# Shaping a nanobody against a Corynebacterium DUF5318 protein

A tryptophan lies on one strand of the DUF5318 domain-containing protein from Corynebacterium, and a leucine from our starting nanobody rests against it. Around it, strands, helices and loops form the site we will explore. Every structure here is computed, and every change in binding is a prediction rather than a measurement.

Target sequence, possibly one domain of the protein: MAYKHVVSHAWERAQHLRQLRAGQLQREEVCDADFLLRAAAEHHGVAMQQDCPICGGPLTLTRWIYGDNLGRRSGSARSEQEIADLVAEGLEFTVHNVEVCRECRWNHLIRAATACAAC

Starting nanobody: QVQLQESGGGLVQAGGSLRLSCAASGRTYSIAIMGWFRQAPGKEREFVTAILTLVTYRNYADSVKGRFTISRDNAKNTAYLQMNSLKPEDTAVYYCAGGSAGDLSNISGYSYWGQGTQVTVSS

Structure prediction before any mutation:
């Protein structure tokens, strides 16, 4: 399995953190991870090496799949193994990598890419 | 599989405000991004703003930053565009769009489109 058409959101994440420090964004505007996102972090998430930029707590990565060929599986959180299994079935689809802090509810899109078969 | 319906367009004087709504129906779980594009007479359709449905990340075209605000109500599957300090150059048909691509400003990443709503700003 490989990822292609990678779009990084690192610059946008840095911009939001600058706006928070400048008081142009309030904490409650970005620390609003809902129940579904927090549940996905618990059941499908993996620990990140970086800590939460807001509270210093643990940061968890979640992966969300989207594609018309996925039917009702589209818009769901999946493990890396589940994504690999879908690719092995011959599917190609978008994966959104979203970081979540379960302590303060910080959340942000980190990266989007197309999951596909390796060469 | 997703239908998008805009509302709230109209005629307004320069300096005025309007609020557009975009209601999504059908298989709304398949869209990760809701956005607004606009097309003025004789011009190409251009990106205005977009918001992710899962997280609060928003993107704005430079020409509207500070004047326009996008928001969403996931319970109603609805996105809103608050347009303040309107200028004659904001006159266009405004289209709601939905998709799942990672680049929010790229028109090719949007699979679902509304019919458009006219916004006219008089001087």

Residues are numbered sequentially along each chain, not by an antibody scheme. Swaps are always in the binder, mostly in its binding loops CDR1, CDR2 and CDR3, and each mutant is built on the best design so far.

## The loops against the target's strands

We begin with V55N/L104R. Val55 in CDR2 packs on the target's Val98 and Asn107, while Leu104 in CDR3 grazes its His9. The pair is expected to weaken the complex greatly. No reliable pose emerges, so there are no new contacts to inspect. A polar amide may suit the surface at Val98 poorly, but either swap could be responsible.

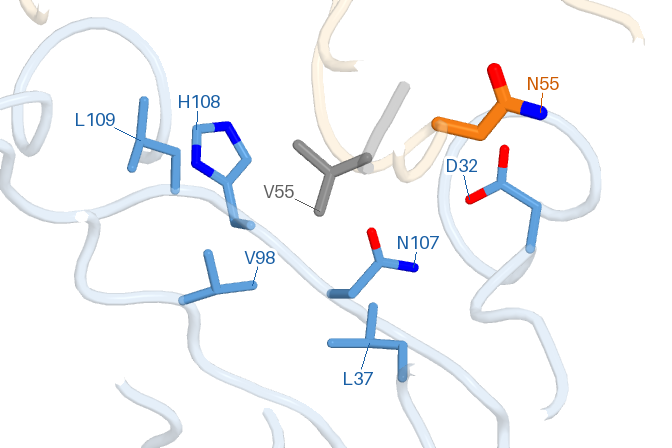
V55N near the target's Val98 and Asn107, with the old side chain gray, the new one orange and target residues blue. These views use one predicted model apiece and draw its polar contacts as dashes; a bond that most other predictions lack is treated as absent in the text.

In A32K/D103W, Ala32 of CDR1 starts out against the target's Tyr66, and Asp103 of CDR3 just reaches its Val7. Predicted binding deteriorates sharply, and again the binder cannot be placed with confidence. Both replacements are much larger, so crowding is plausible. We keep the starting design.

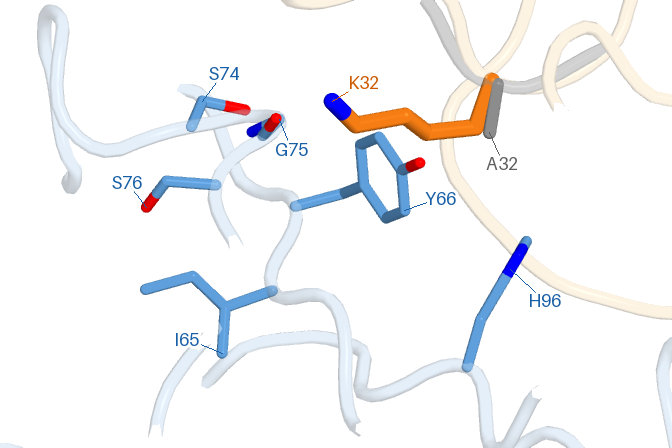
A32K, laid onto the earlier design's pose, near the target's Tyr66 and His96.

L54F changes the CDR2 leucine that rests on the target's Trp64 and Leu37. With it, the binder is predicted to bind far less avidly. The phenylalanine keeps Trp64 but trades Leu37 for the target's Leu36 and Tyr66, while the backbone of binder Thr56 gains a hydrogen bond to Asn107. Both side chains are hydrophobic, so shape probably decides: a flat ring may not settle where a branched leucine does.

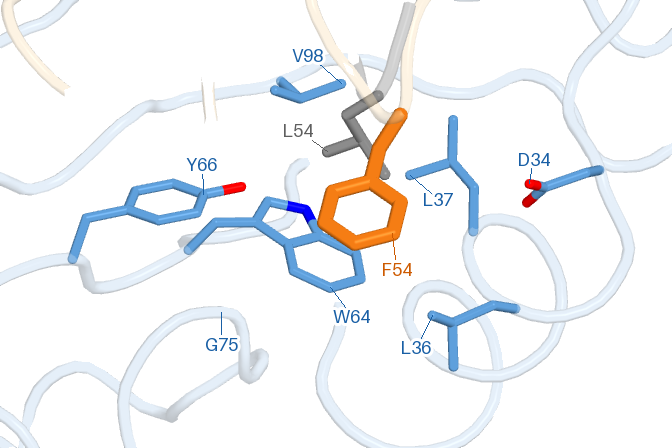
L54F among the target's Leu36, Leu37, Trp64 and Tyr66.

G102S adds a side chain to a CDR3 glycine whose backbone hydrogen-bonds to the target's His9. The swap is expected to weaken the complex. Serine packs on the target's Val7 and Ala112, but the His9 bond disappears, and the backbone of binder Ser100 switches partner from His96 to Thr94. The added packing perhaps fails to repay the lost bonding, and we leave it behind.

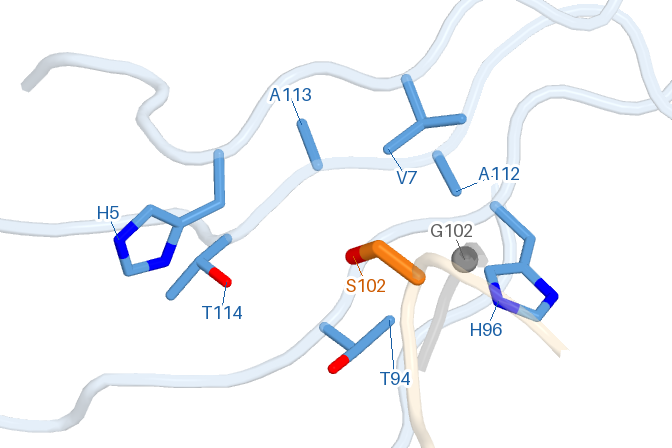
G102S beside the target's Val7, Thr94, His96 and Ala112.

## The polar side of CDR2 and the edge at CDR1

T56S removes a methyl group from a CDR2 threonine that packs on the target's Asp32. Predicted binding improves, and this mutant becomes the best design so far. Serine hydrogen-bonds to Asp32, and binder Leu54 gains contact with the target's Val98. Without the methyl, the hydroxyl probably has more freedom to face the carboxylate.

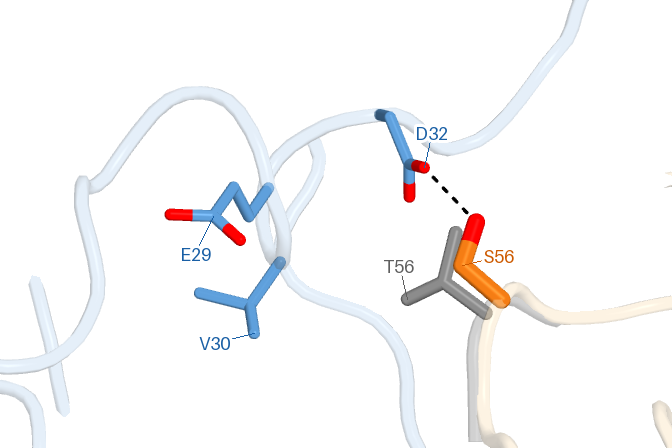
T56S beside the target's Glu29, Val30 and Asp32.

Y29L replaces a CDR1 tyrosine lying on the target's Gly71, Arg72 and Ser74. The binder is predicted to bind about as before, so we keep the tyrosine. Leucine only brushes the target's Tyr66, Ser74 and Gly75, which suggests that the ring's packing on this loop adds little.

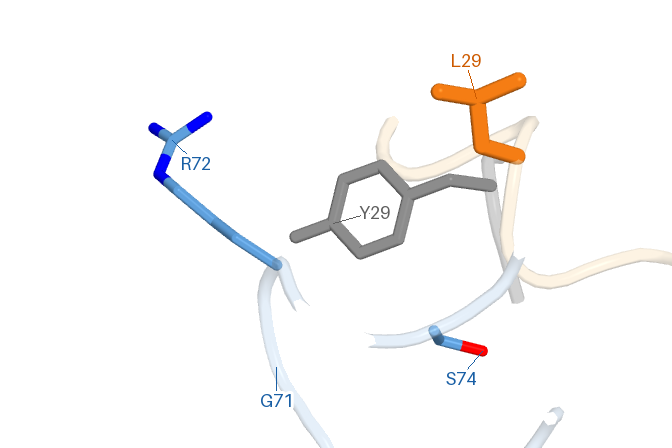
Y29L near the target's Gly71, Arg72 and Ser74.

Y57T/D103E alters Tyr57 in CDR2, which packs on the target's helix at Glu12 and His16, and Asp103, with its faint Val7 contact. The pair is expected to strengthen the complex, and we carry both swaps forward. Thr57 packs on the target's His108 and Leu109, hydrogen-bonding to the former and to the backbone of the latter. Binder Val55 gains packing on Val98, His108 and Leu109, and Glu103 rests on Val7. A smaller residue may let CDR2 lie closer to the strand, though the credit cannot be divided.

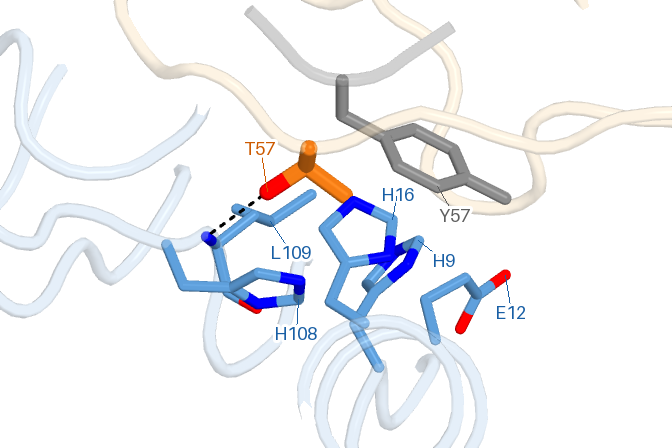
Y57T among the target's Glu12, His16, His108 and Leu109.

Next comes Y29F/L52K, at Tyr29 on the target's Gly71 to Ser74 loop and at Leu52 in CDR2, which packs on its Leu109. Predicted binding falls steeply, with no trustworthy pose, and we drop the pair. Since position 29 tolerates leucine, suspicion falls on the lysine, which would bring a charge to a hydrophobic contact.

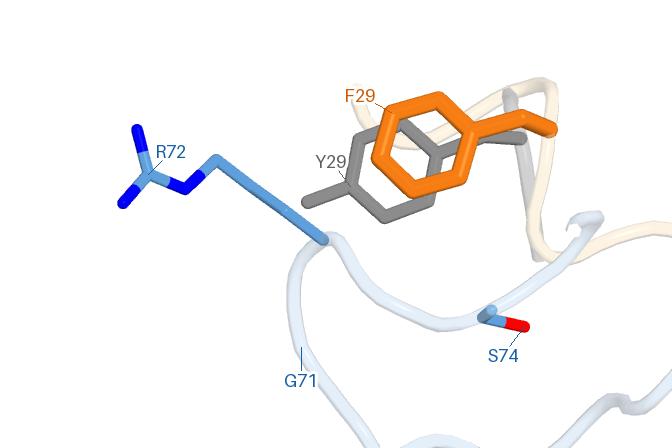
Y29F, laid onto the earlier design's pose, near the target's Gly71, Arg72 and Ser74.

N59E changes a CDR2 asparagine that packs against the target's Glu12 and hydrogen-bonds to it. With this swap, the binder is predicted to bind less avidly, so Asn59 stays. The glutamate puts one negative charge close to another, probably turning a hydrogen bond into repulsion.

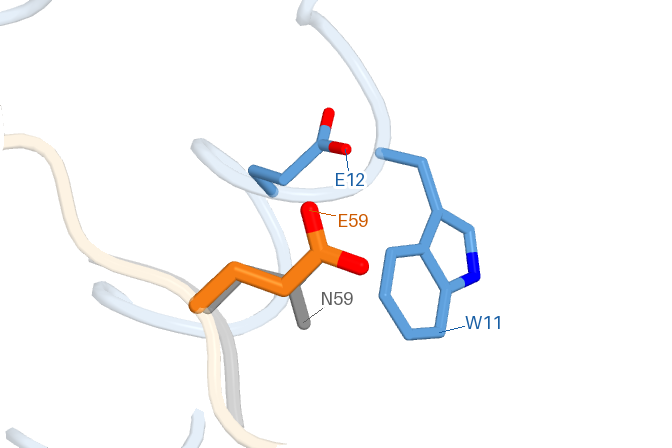
N59E beside the target's Trp11 and Glu12.

## CDR3 and the surface around the target's Val7

A101G/G102T changes Ala101, which skims the target's His96, and Gly102, whose backbone bonds to its His9. The pair is expected to strengthen the complex, giving a new best design so far. Thr102 keeps the His9 bond and packs on the target's Val7, Ala112 and Ala113. The Gly101 backbone takes over the His96 bond from binder Ser100, which turns to Thr94, and binder Ser30 gains a hydrogen bond to Asp68.

Compare the earlier serine, which added packing but lost the bonds to His9 and His96. Glycine's flexibility, threonine's extra methyl or both may let this loop pack and stay bonded.

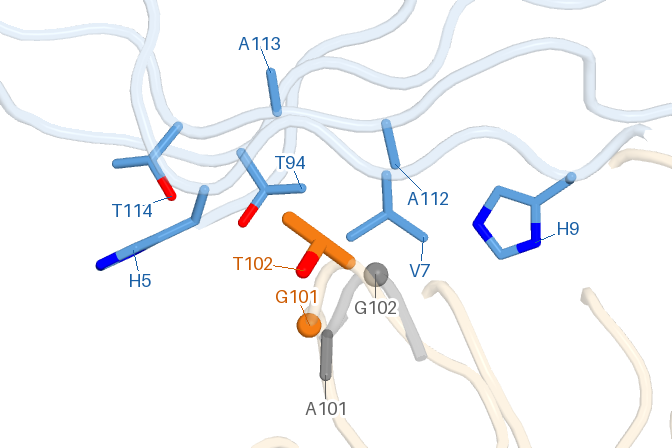
A101G/G102T near the target's Val7, His9, Thr94, Ala112 and Ala113.

T102V exchanges a hydroxyl for a methyl on the residue now touching the target's Val7, Ala112 and Ala113. Predicted binding holds roughly steady, and we retain threonine. Valine reproduces both the packing and the backbone bond to His9, so a compact, branched shape seems to matter more than the hydroxyl.

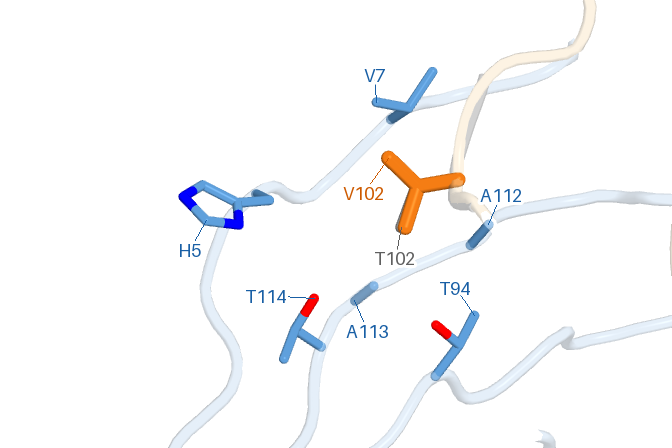
T102V against the target's Val7, Ala112 and Ala113.

S56N/T102E pairs that position with Ser56. By now the serine packs on the target's Val30 and hydrogen-bonds to Asp32 and the Glu29 backbone, while its own backbone bonds to Asn107. The mutant is expected to bind less avidly, and neither swap is kept. Glu102 reaches farther, adding the target's His5 and Thr94 and hydrogen bonds to Thr114. Asn56, however, loses Val30 and Asn107, and binder Leu54, Val55 and Arg58 shed contacts. Loosening CDR2, or partly burying a charge, may outweigh the gains.

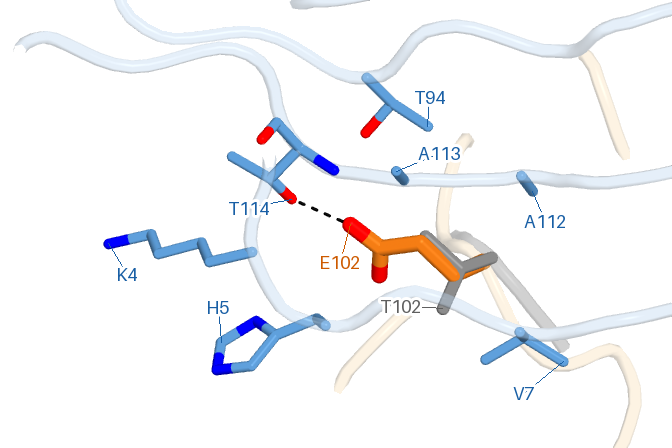
T102E among the target's His5, Val7, Thr94 and Thr114.

## CDR2 between the target's helices and strands

L52Y puts an aromatic ring in place of the leucine that packs on the target's Leu109. It is expected to weaken the complex greatly. Tyrosine keeps Leu109, reaches the target's His96 and hydrogen-bonds to its His9. Yet binder Leu54 loses Val98, Thr57 loses Glu12, and Arg58 loses its backbone bond to His16. The ring probably props the loop out of position.

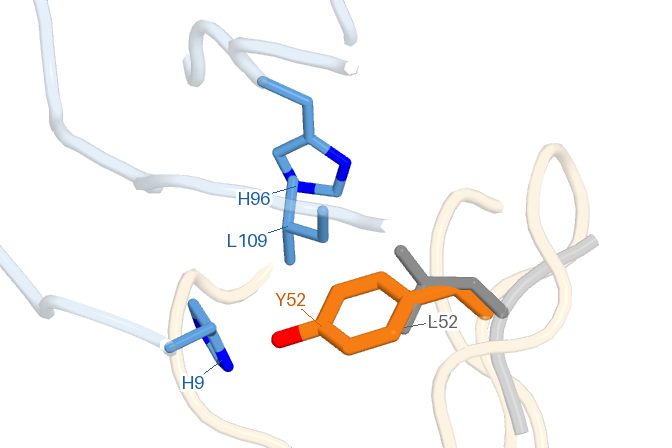
L52Y among the target's His9, His96 and Leu109.

T57S/R58Y changes Thr57, which lies on the target's Glu12, His108 and Leu109, and Arg58, which rests on its His16 and hydrogen-bonds to that residue and the Glu29 backbone. Predicted binding deteriorates sharply. Ser57 retains only the bond to the Leu109 backbone, Tyr58 only the His16 packing, and binder residues 54 to 56 also lose contacts. Threonine's methyl, arginine's hydrogen bonding or both may help seat the loop.

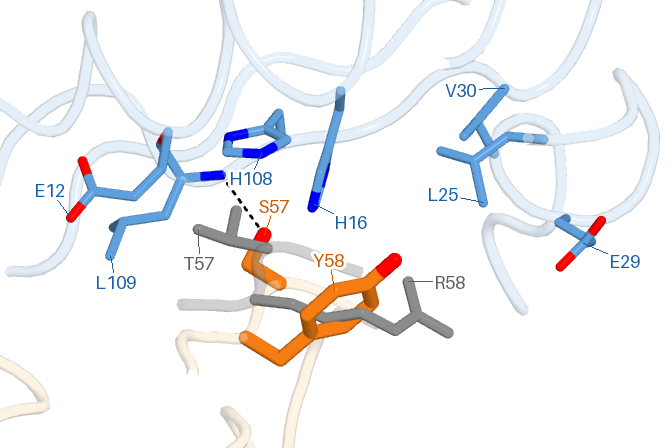
T57S/R58Y near the target's His16, Glu29, His108 and Leu109.

I31A/S56Y combines Ile31 in CDR1, which barely meets the target's Tyr66, with Ser56 and its bonds to Glu29, Asp32 and Asn107. The binder is predicted to bind much less avidly. Ala31 still grazes Tyr66, while Tyr56 gives up those bonds to pack on the target's His16, Leu25, Glu29 and Val30. CDR1 also rearranges: Tyr29 leaves Gly71 and Arg72, and Ser30 trades Asp68 for Ser74. The lost bonding at 56 is a likely cost, though the swaps are not separated.

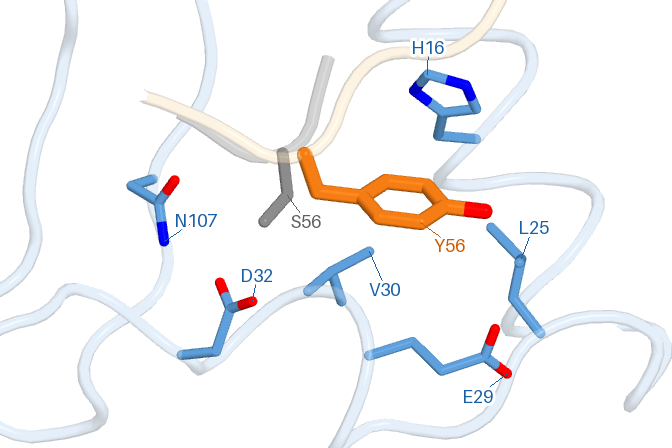
S56Y among the target's His16, Leu25, Glu29, Val30 and Asp32.

L54R/S56I changes the same serine along with Leu54, which packs on the target's Leu37, Trp64 and Val98. The pair is expected to weaken the complex severely. Arg54 forms a salt bridge with the target's Asp34 but leaves Val98, Ile56 keeps only Val30, and binder Thr57 and Arg58 lose contacts. The salt bridge apparently cannot make up for a charge on a hydrophobic patch and a nonpolar residue at a polar one.

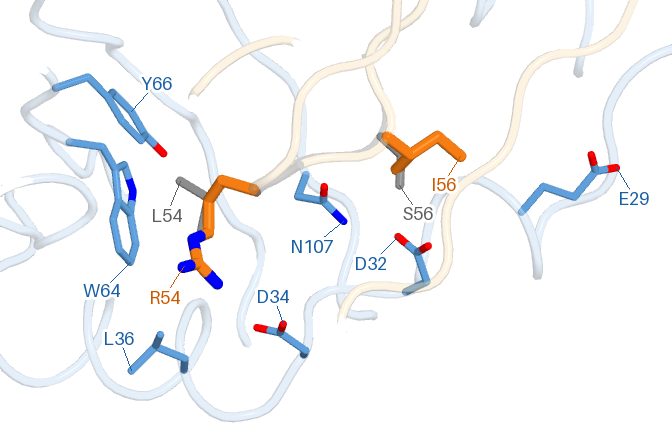
L54R/S56I near the target's Asp32, Asp34, Trp64 and Asn107.

## The flanking loops and the middle of CDR2

Y29L/L104F revisits Tyr29, on the target's Gly71 and Arg72, together with Leu104, which lightly touches its His9 and Leu109. Predicted binding stays about level, so the best design so far stands. Leu29 packs on the target's Ser74 and bonds to it through the backbone, while Phe104 packs on His9 and Glu12. Both positions seem tolerant, although opposing effects could cancel.

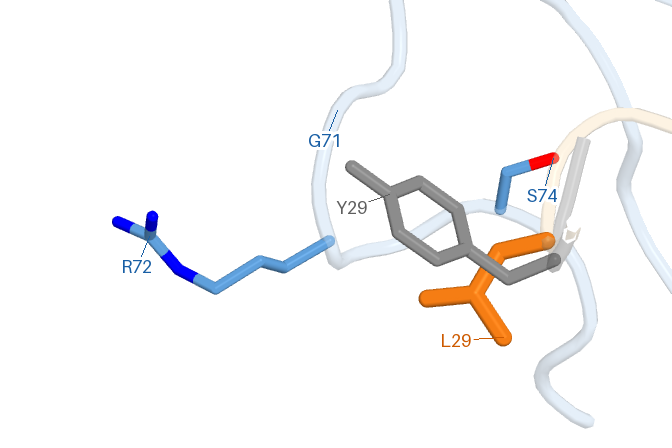
Y29L beside the target's Gly71, Arg72 and Ser74.

S56T/T57P changes Ser56, bonded to the target's Glu29, Asp32 and Asn107, and Thr57, bonded to its His108 and Leu109. With these swaps, the binder is expected to bind far less avidly. Thr56 keeps only the Asp32 bond, Pro57 merely packs on His108, and binder Leu54 and Val55 lose packing. Proline has neither a hydroxyl nor a backbone NH to donate, and the returning methyl at 56 may add to the strain.

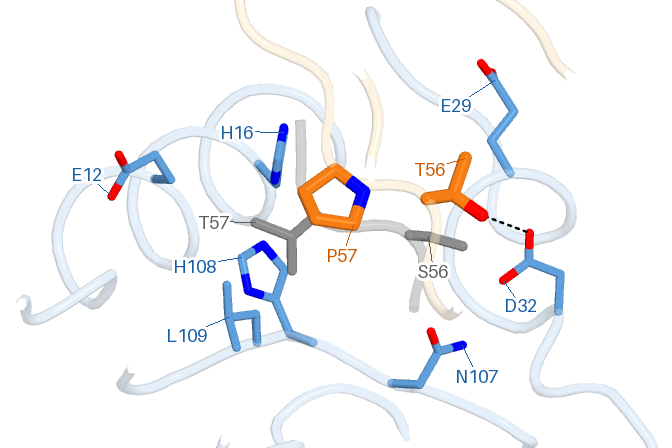
S56T/T57P near the target's Glu29, Asp32, His108 and Leu109.

## What this target wants

The best design overall carries T56S/Y57T/A101G/G102T/D103E. It is predicted to bind far better than the starting nanobody, and its interface is modelled with confidence.

Final nanobody: QVQLQESGGGLVQAGGSLRLSCAASGRTYSIAIMGWFRQAPGKEREFVTAILTLVSTRNYADSVKGRFTISRDNAKNTAYLQMNSLKPEDTAVYYCAGGSGTELSNISGYSYWGQGTQVTVSS

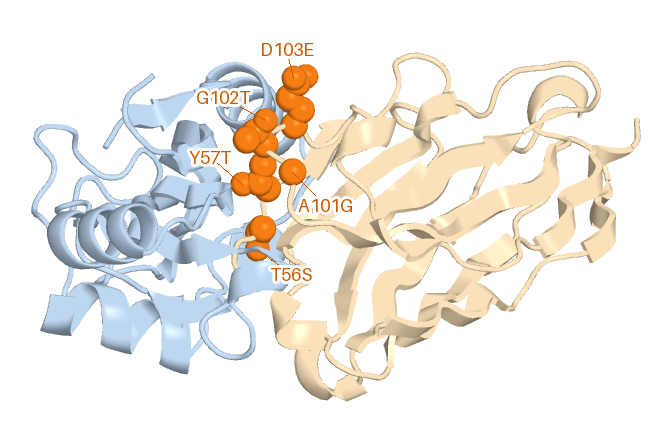
The whole final complex, with the target pale blue, the binder pale orange and the side chains that differ from the start as orange spheres.

The predictions favor a closely seated CDR2 that begins with aliphatic side chains: Leu52 on the target's Leu109, Leu54 on Trp64, Leu37 and Val98, and Val55 on Val98 and the strand from Asn107 to Leu109. Polar residues follow. Small hydroxyl side chains suit 56 and 57, with serine facing the target's Asp32 and threonine its His108 and Leu109. Arg58 bonds to the target's His16 and Glu29, and neutral Asn59 partners its Glu12.

In CDR3, the predictions favor Gly101 together with threonine or valine at 102, covering the target's Val7, Ala112 and Ala113 while preserving backbone bonds to His9 and His96. Glu103 is favored only as part of a pair. Positions 29 and 104 appear more forgiving.

The predictions disfavor aromatic rings at 52 and 54 and an acid at 59. Less certainly, because these swaps come in pairs, they also disfavor positive charge at 32, 52 or 54, bulk at 56 and proline at 57. Above all, they argue against any new contact that comes at the price of unseating the rest of CDR2.